Reading a minibinder interface on a Granulibacter bethesdensis cytosolic protein

A histidine on one of the target's helices, with arginines for neighbours, is the most distinctive residue at this site. The target is a cytosolic protein from Granulibacter bethesdensis, or possibly one domain of it, and the binder is a helical minibinder of 65 residues. All structures and binding outcomes here are computed predictions, with no measurements behind them.

Target sequence: MSDSKNQTEQDSDPLISKLSLALARLPPGNLASLRRAIPGHGCPEFWRIFYSQKLDQDRKYNDQAWEWVMIAIARLTPTGQPLIRSGNKEDFKLSAHNSDISLGQALSDANVSEKRFTGLLNAPFVQRREMVMRLVHVLSAARARFNMNDIAQLLVQEHHDPRATNNPLRKLAKDYYHASDVKEKEKANA

Starting binder: MKLEDVTLEELKAYFEEELPIDFENVYDESKSDEENLNALKAYFEKELGEESDYEALGRFIERHF

The two are predicted to dock like this:
Amino acid sequence: MSDSKNQTEQDSDPLISKLSLALARLPPGNLASLRRAIPGHGCPEFWRIFYSQKLDQDRKYNDQAWEWVMIAIARLTPTGQPLIRSGNKEDFKLSAHNSDISLGQALSDANVSEKRFTGLLNAPFVQRREMVMRLVHVLSAARARFNMNDIAQLLVQEHHDPRATNNPLRKLAKDYYHASDVKEKEKANA
Amino acid sequence: MKLEDVTLEELKAYFEEELPIDFENVYDESKSDEENLNALKAYFEKELGEESDYEALGRFIERHF
Repeated sequence: MSDSKNQTEQDSDPLISKLSLALARLPPGNLASLRRAIPGHGCPEFWRIFYSQKLDQDRKYNDQAWEWVMIAIARLTPTGQPLIRSGNKEDFKLSAHNSDISLGQALSDANVSEKRFTGLLNAPFVQRREMVMRLVHVLSAARARFNMNDIAQLLVQEHHDPRATNNPLRKLAKDYYHASDVKEKEKANA
Repeated sequence: MKLEDVTLEELKAYFEEELPIDFENVYDESKSDEENLNALKAYFEKELGEESDYEALGRFIERHF
């Protein structure tokens, strides 16, 4: 009896995946408004989705944290591609979420410099949030699709605990430097 | 891509759509178009300014203009 459920169970964050898809299905004007929102300034589209997606009932993040996460995912969701009921064509579904590619991989693939990346790792939380949103513009321009849980963790973890076994900054660094090492080895062999 | 060739319309739209937090910090409606264009260009060069940022701006302009 074959049992491959470990990857499915480990990769499942149905809330982030469902939110990402819901954002991709927004009417273009609503998506555009959310993409331009600044966390904390009030955005009706955020509150509408917050309640319709039942994020108020989820104890994973508070509402302020969800605002940052939702706006980031919205900015990573391409504009000008309305939801069309024509099947499962790759561009048609255009959710920003892809559980197979880490944020660290995506940053390396987009050629974000090591200097800029280490600045992100060393920044205090408030500055880190703003730096992440600047990096989102690079990722959005590349039409990067990656694990939205990775970027969510960076936007919500206000306090790092050096004793934590699942520190998201450590995972981010591992993934970025691994991807960068692979790229350097491929250039050397070319 | 060279910033000297970018119009205010293009750069303003780029900041509004992709960098709205940064836009709020730089753009000043009480100033002239030329002053705002120069401020946005200076900010881009100082706070962004890497090859990946120029590529992102170029892709945005190509897609929207």

The histidine is target H137, which binder Y14, L19 and D53 touch in the starting model. Target R35, R116 and R134 form salt bridges with binder E18, D53 and D22, respectively. Each trial makes one binder mutation in the current lead, meaning the best design so far, and is judged against it.

Trial 1 is R63W in helix 4. The arginine hydrogen bonds to the backbone of target A141 and lies against target R143, despite their like charges. Predicted binding is essentially unchanged, so the starting design remains the current lead. The tryptophan rests on target Q81 and P82 instead, perhaps trading a hydrogen bond for packing and less repulsion.

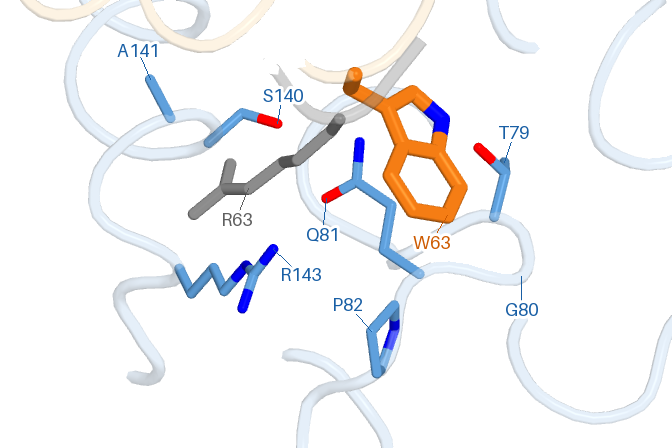
R63W near target Q81, P82, A141 and R143, with the old side chain gray, the new one orange and target residues blue. These views use one predicted model apiece and draw its polar contacts as dashes; the text follows the consensus of the predictions, so the two can differ.

Trial 2, D53S, changes the helix 4 aspartate that pairs with target R116 and both hydrogen bonds to and packs against target H137. Predicted affinity is far lower, and D53 stays. The variant cannot be placed reliably on the target. A short, neutral serine probably cannot stand in for a carboxylate that links those side chains.

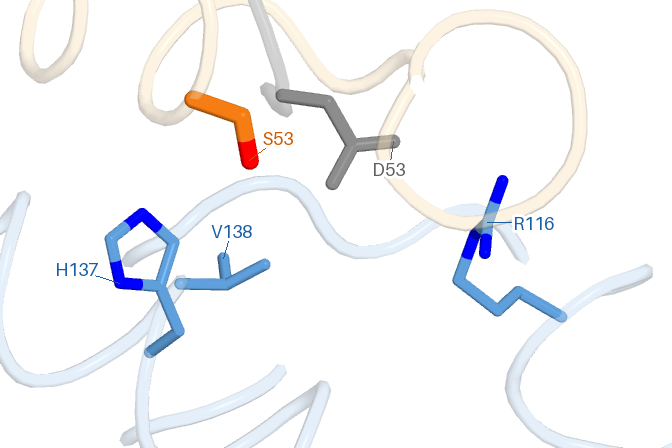
D53S with target R116, H137 and V138.

In trial 3, E17Y replaces a helix 1 glutamate lying against target R36. The mutation is predicted to strengthen binding and joins the current lead. The tyrosine still meets R36 and also reaches target L83, while binder H64 and F65 pick up contacts with target L83 and I84. The ring plausibly helps draw this hydrophobic loop against the binder.

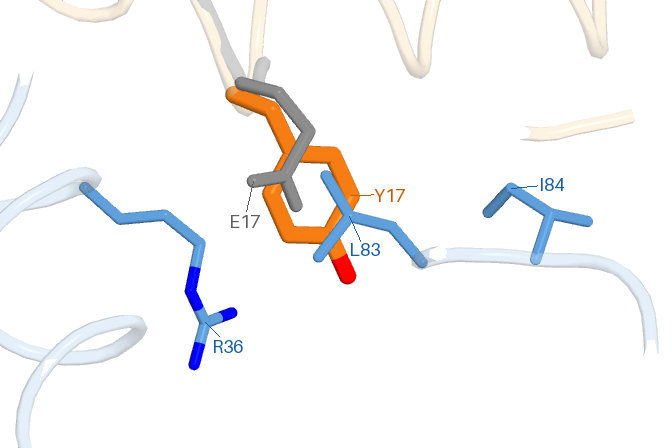
E17Y beside target R36, L83 and I84.

Trial 4 makes E18D next door, where the glutamate forms a salt bridge with target R35. Predicted binding is sharply reduced, and the mutation is dropped. No dependable bound arrangement emerges. Aspartate keeps the charge but is one methylene shorter, which suggests that reach matters here.

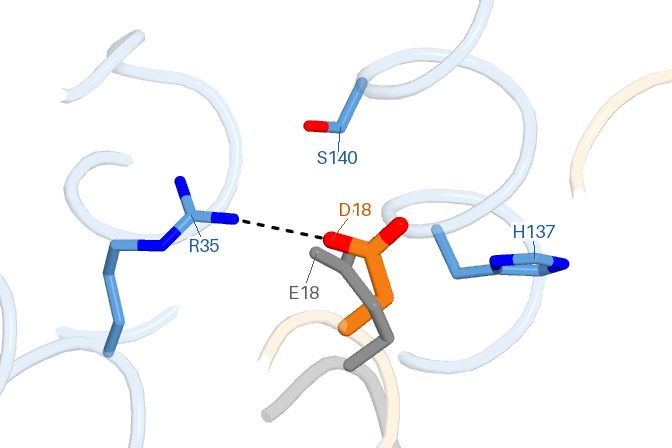
E18D with target R35, H137 and S140.

Trial 5 tests F65Y at the binder's C-terminus, where the phenylalanine leans on target I84. Predicted affinity decreases, so F65 is kept. The tyrosine finds no lasting contact, and the backbone hydrogen bond between binder H64 and target I84 disappears, along with some helix 4 packing. The added hydroxyl may suit water better than this nonpolar patch.

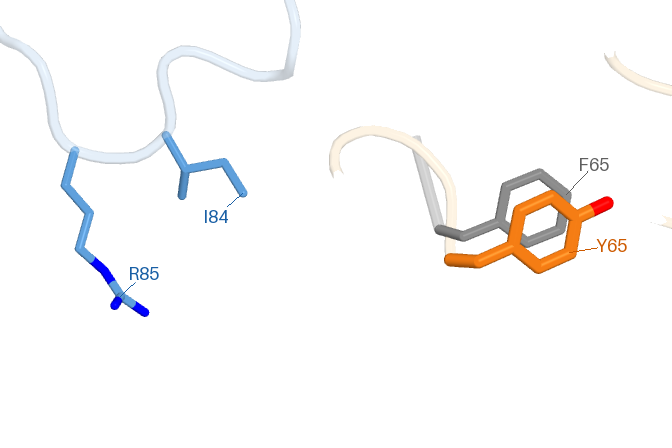
F65Y next to target I84 and R85.

Trial 6 is L48F, at a helix 3 leucine that touches target R134. Predicted binding is improved, and the current lead now carries E17Y and L48F. The phenylalanine spans target R134 and H137, and its flat ring probably fits their planar groups better than leucine does. Binder Y14 and E18 also gain packing on H137, and E18 hydrogen bonds to target S140, although binder L19, P20 and I21 each give up some contact.

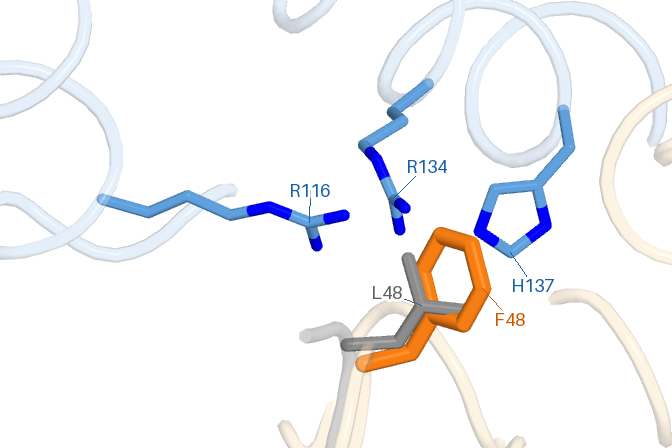
L48F among target R116, R134 and H137.

In trial 7, H64N swaps out a helix 4 histidine that sits against target L83 and hydrogen bonds to its backbone. Predicted affinity increases, and H64N is carried forward too. The asparagine still touches L83 but lacks that hydrogen bond, and binder E18 loses its packing on target H137. These contacts do not explain the gain.

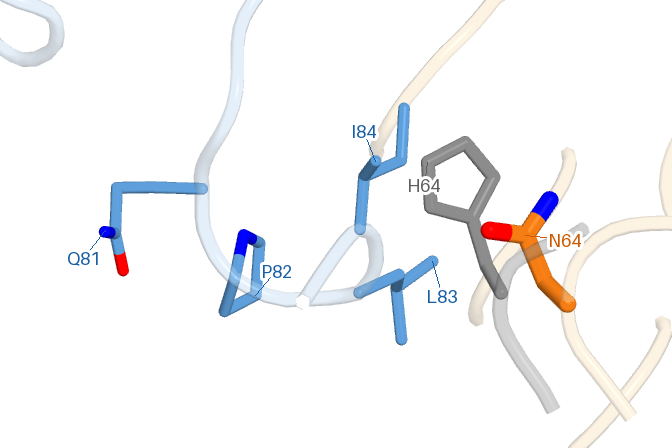
H64N alongside target Q81, P82, L83 and I84.

Trial 8, A56Q, alters a helix 4 alanine that only grazes target H137, V138 and A141. It is predicted to weaken binding greatly and is set aside. The model gives no trustworthy placement for the binder. A likely reading is that the gap holds a methyl group but has no room for glutamine.

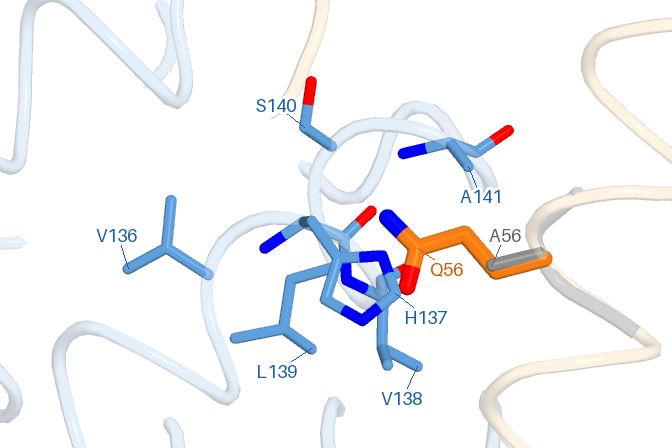
A56Q laid onto the earlier design's pose, near target H137, V138 and A141.

Trial 9 makes D53E, at the aspartate linking target R116 and H137. Predicted affinity falls steeply, and the current lead keeps D53. The glutamate makes the same kinds of contact, yet binder Y14 and F44 lose their hold on H137, and new contacts from binder R59 and F65 do not compensate. The extra methylene seems to disturb the fit around the histidine even though the salt bridge survives.

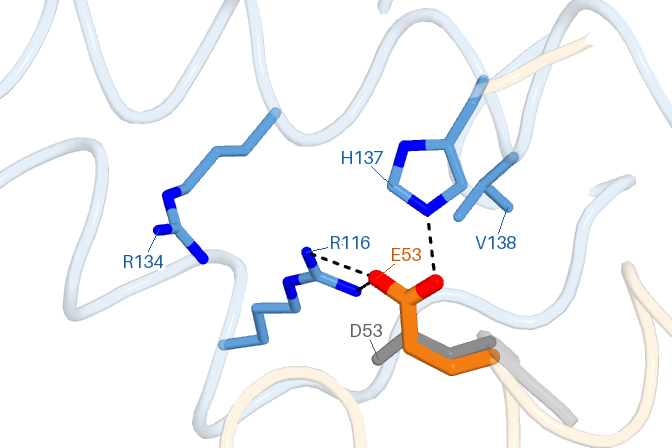
D53E with target R116, R134, H137 and V138.

Trial 10 is L19F, in the loop after helix 1, where the leucine rests on target H137. The change is predicted to impair binding severely, so L19 stays. With no well-defined complex to inspect, the reason is uncertain, but a larger, rigid ring may crowd the other binder residues around H137.

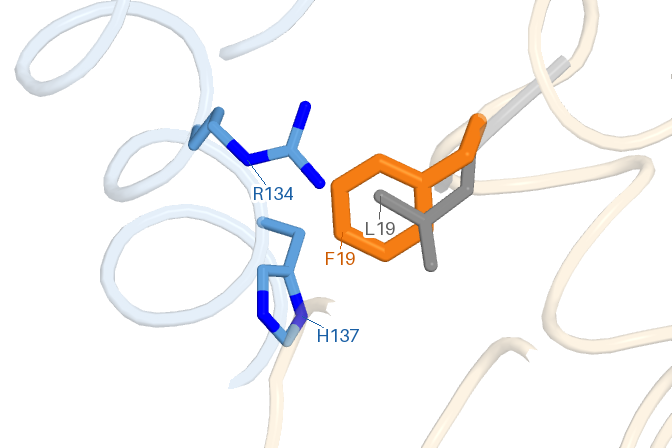
L19F overlaid on the earlier design's pose, with target R134 and H137.

In trial 11, N64W replaces the asparagine touching target L83. Predicted affinity is about the same, and N64 is retained. The tryptophan lies against target P82 and S86 instead. Apparently this edge of the interface has room for a large side chain, with one loop contact substituting for another.

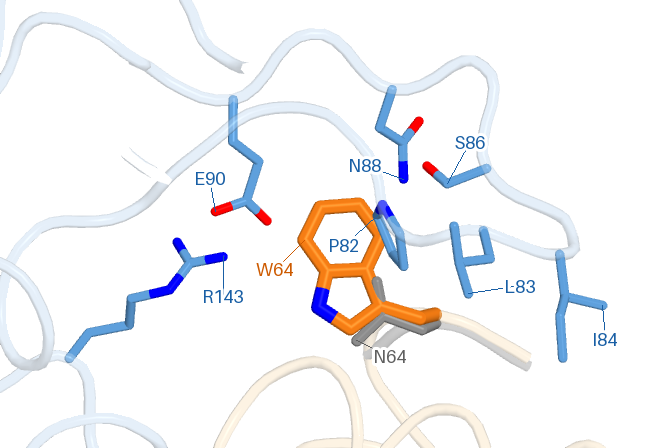
N64W near target P82, L83, I84 and S86.

Trial 12 tries A56E, at the alanine in light contact with target H137, V138 and A141. Predicted binding is much reduced, and the mutation is discarded. The glutamate presses on A141 and the binder shifts, costing binder Y17 its hydrogen bonds to target R35 and T79. Extra bulk here probably displaces the binder enough to disturb helix 1.

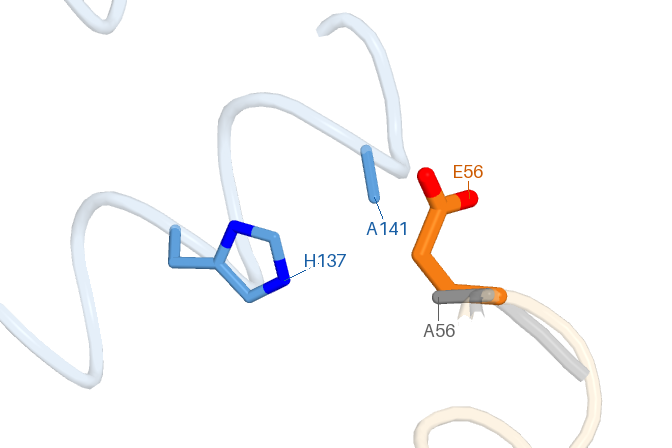
A56E with target H137 and A141, the old binder laid onto the new pose.

Trial 13, A13S, concerns a helix 1 alanine that contacts target L83. There is no appreciable change in predicted binding, and the current lead keeps A13. Serine touches L83 as well, so its hydroxyl appears to be tolerated without adding anything.

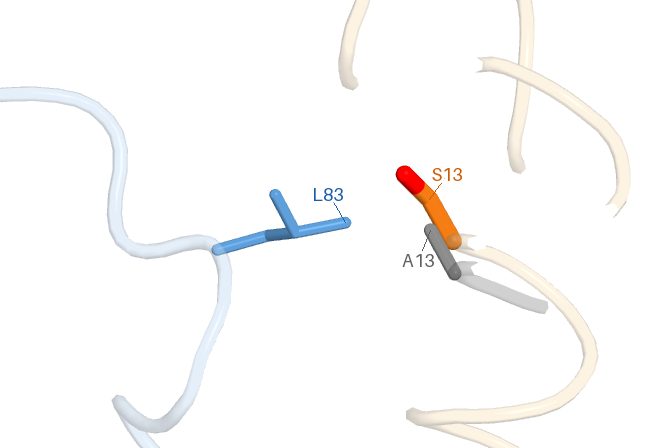
A13S beside target L83.

Trial 14 puts A56I at the alanine that skims target H137, V138 and A141. Predicted affinity is far lower, so the alanine stays. Isoleucine meets A141, the binder moves, and Y17 again loses its hydrogen bonds to target R35 and T79. Since polar, acidic and hydrophobic replacements all fare badly, size is the likeliest common cause.

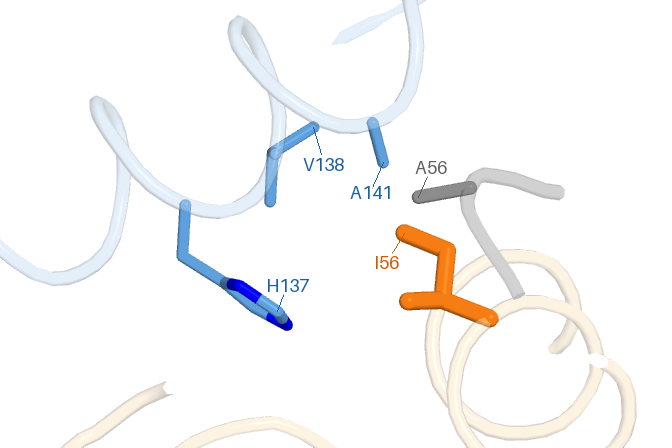
A56I facing target H137, V138 and A141.

Trial 15 is D53W, replacing the carboxylate that engages target R116 and H137. It is predicted to weaken binding drastically and is not adopted. The modelled binder finds no convincing position. Taken with serine and glutamate, this suggests that the position needs both the charge and the short length of aspartate.

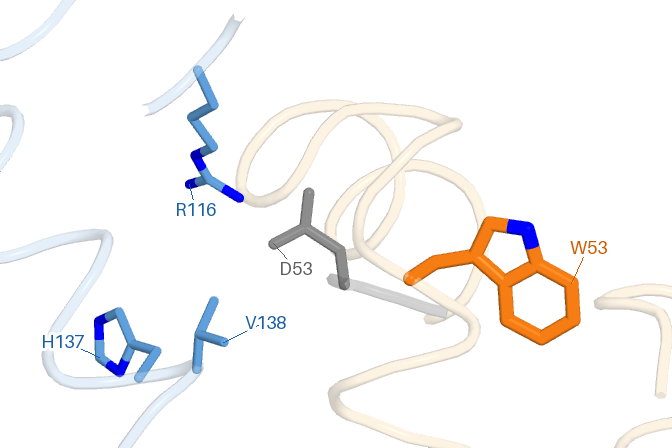
D53W near target R116, H137 and V138.

In trial 16, P20D changes the proline at the start of helix 2, which sits against target R36. Predicted affinity decreases greatly, and P20 is kept. No reliable complex results, even though an acid beside an arginine looks attractive. Proline's ring may provide both packing and a backbone shape that positions binder E18 and L19.

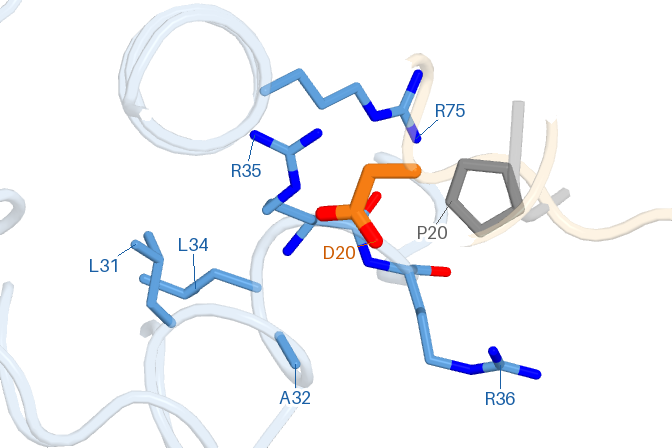
P20D placed on the earlier design's pose, near target R35, R36 and R75.

The best design overall comes from trial 7 and carries E17Y, L48F and H64N. Its predicted binding is far better than that of the starting binder, and its interface is modelled with confidence.

Final binder: MKLEDVTLEELKAYFEYELPIDFENVYDESKSDEENLNALKAYFEKEFGEESDYEALGRFIERNF

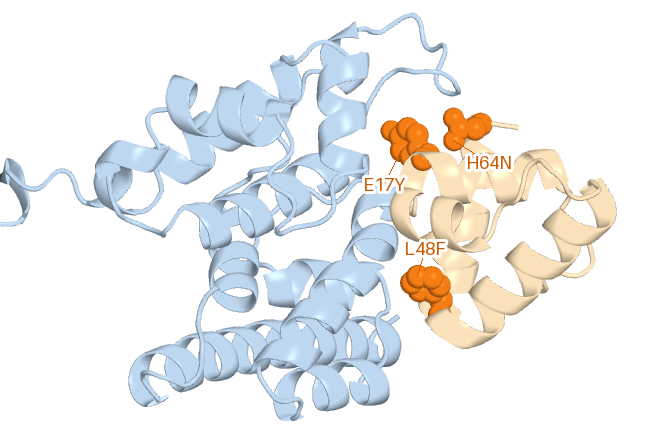
The whole final complex, with the target pale blue, the binder pale orange and the side chains of E17Y, L48F and H64N as orange spheres.

The predictions favor a binder that closely surrounds target H137. Binder Y14 and D53 hydrogen bond to it, while L19, F44 and F48 supply nonpolar packing. Phenylalanine is preferred to leucine at position 48, but the same swap is heavily penalized at 19, so an aromatic ring has to be judged position by position.

They also favor acids of a particular length against the target's arginines: glutamate at binder position 18 for R35, and aspartate at 53 for R116. Along the target loop holding T79, L83 and I84, the preferred binder residues are tyrosine at 17 and phenylalanine at 65, with asparagine or tryptophan ahead of histidine at 64. Positions 13 and 63 tolerate the replacements tried.

The changes to avoid, on these predictions, are enlarging binder A56 or L19, replacing P20 with aspartate, adding a hydroxyl to F65, removing the charge of D53, and treating aspartate and glutamate as interchangeable at 18 or 53.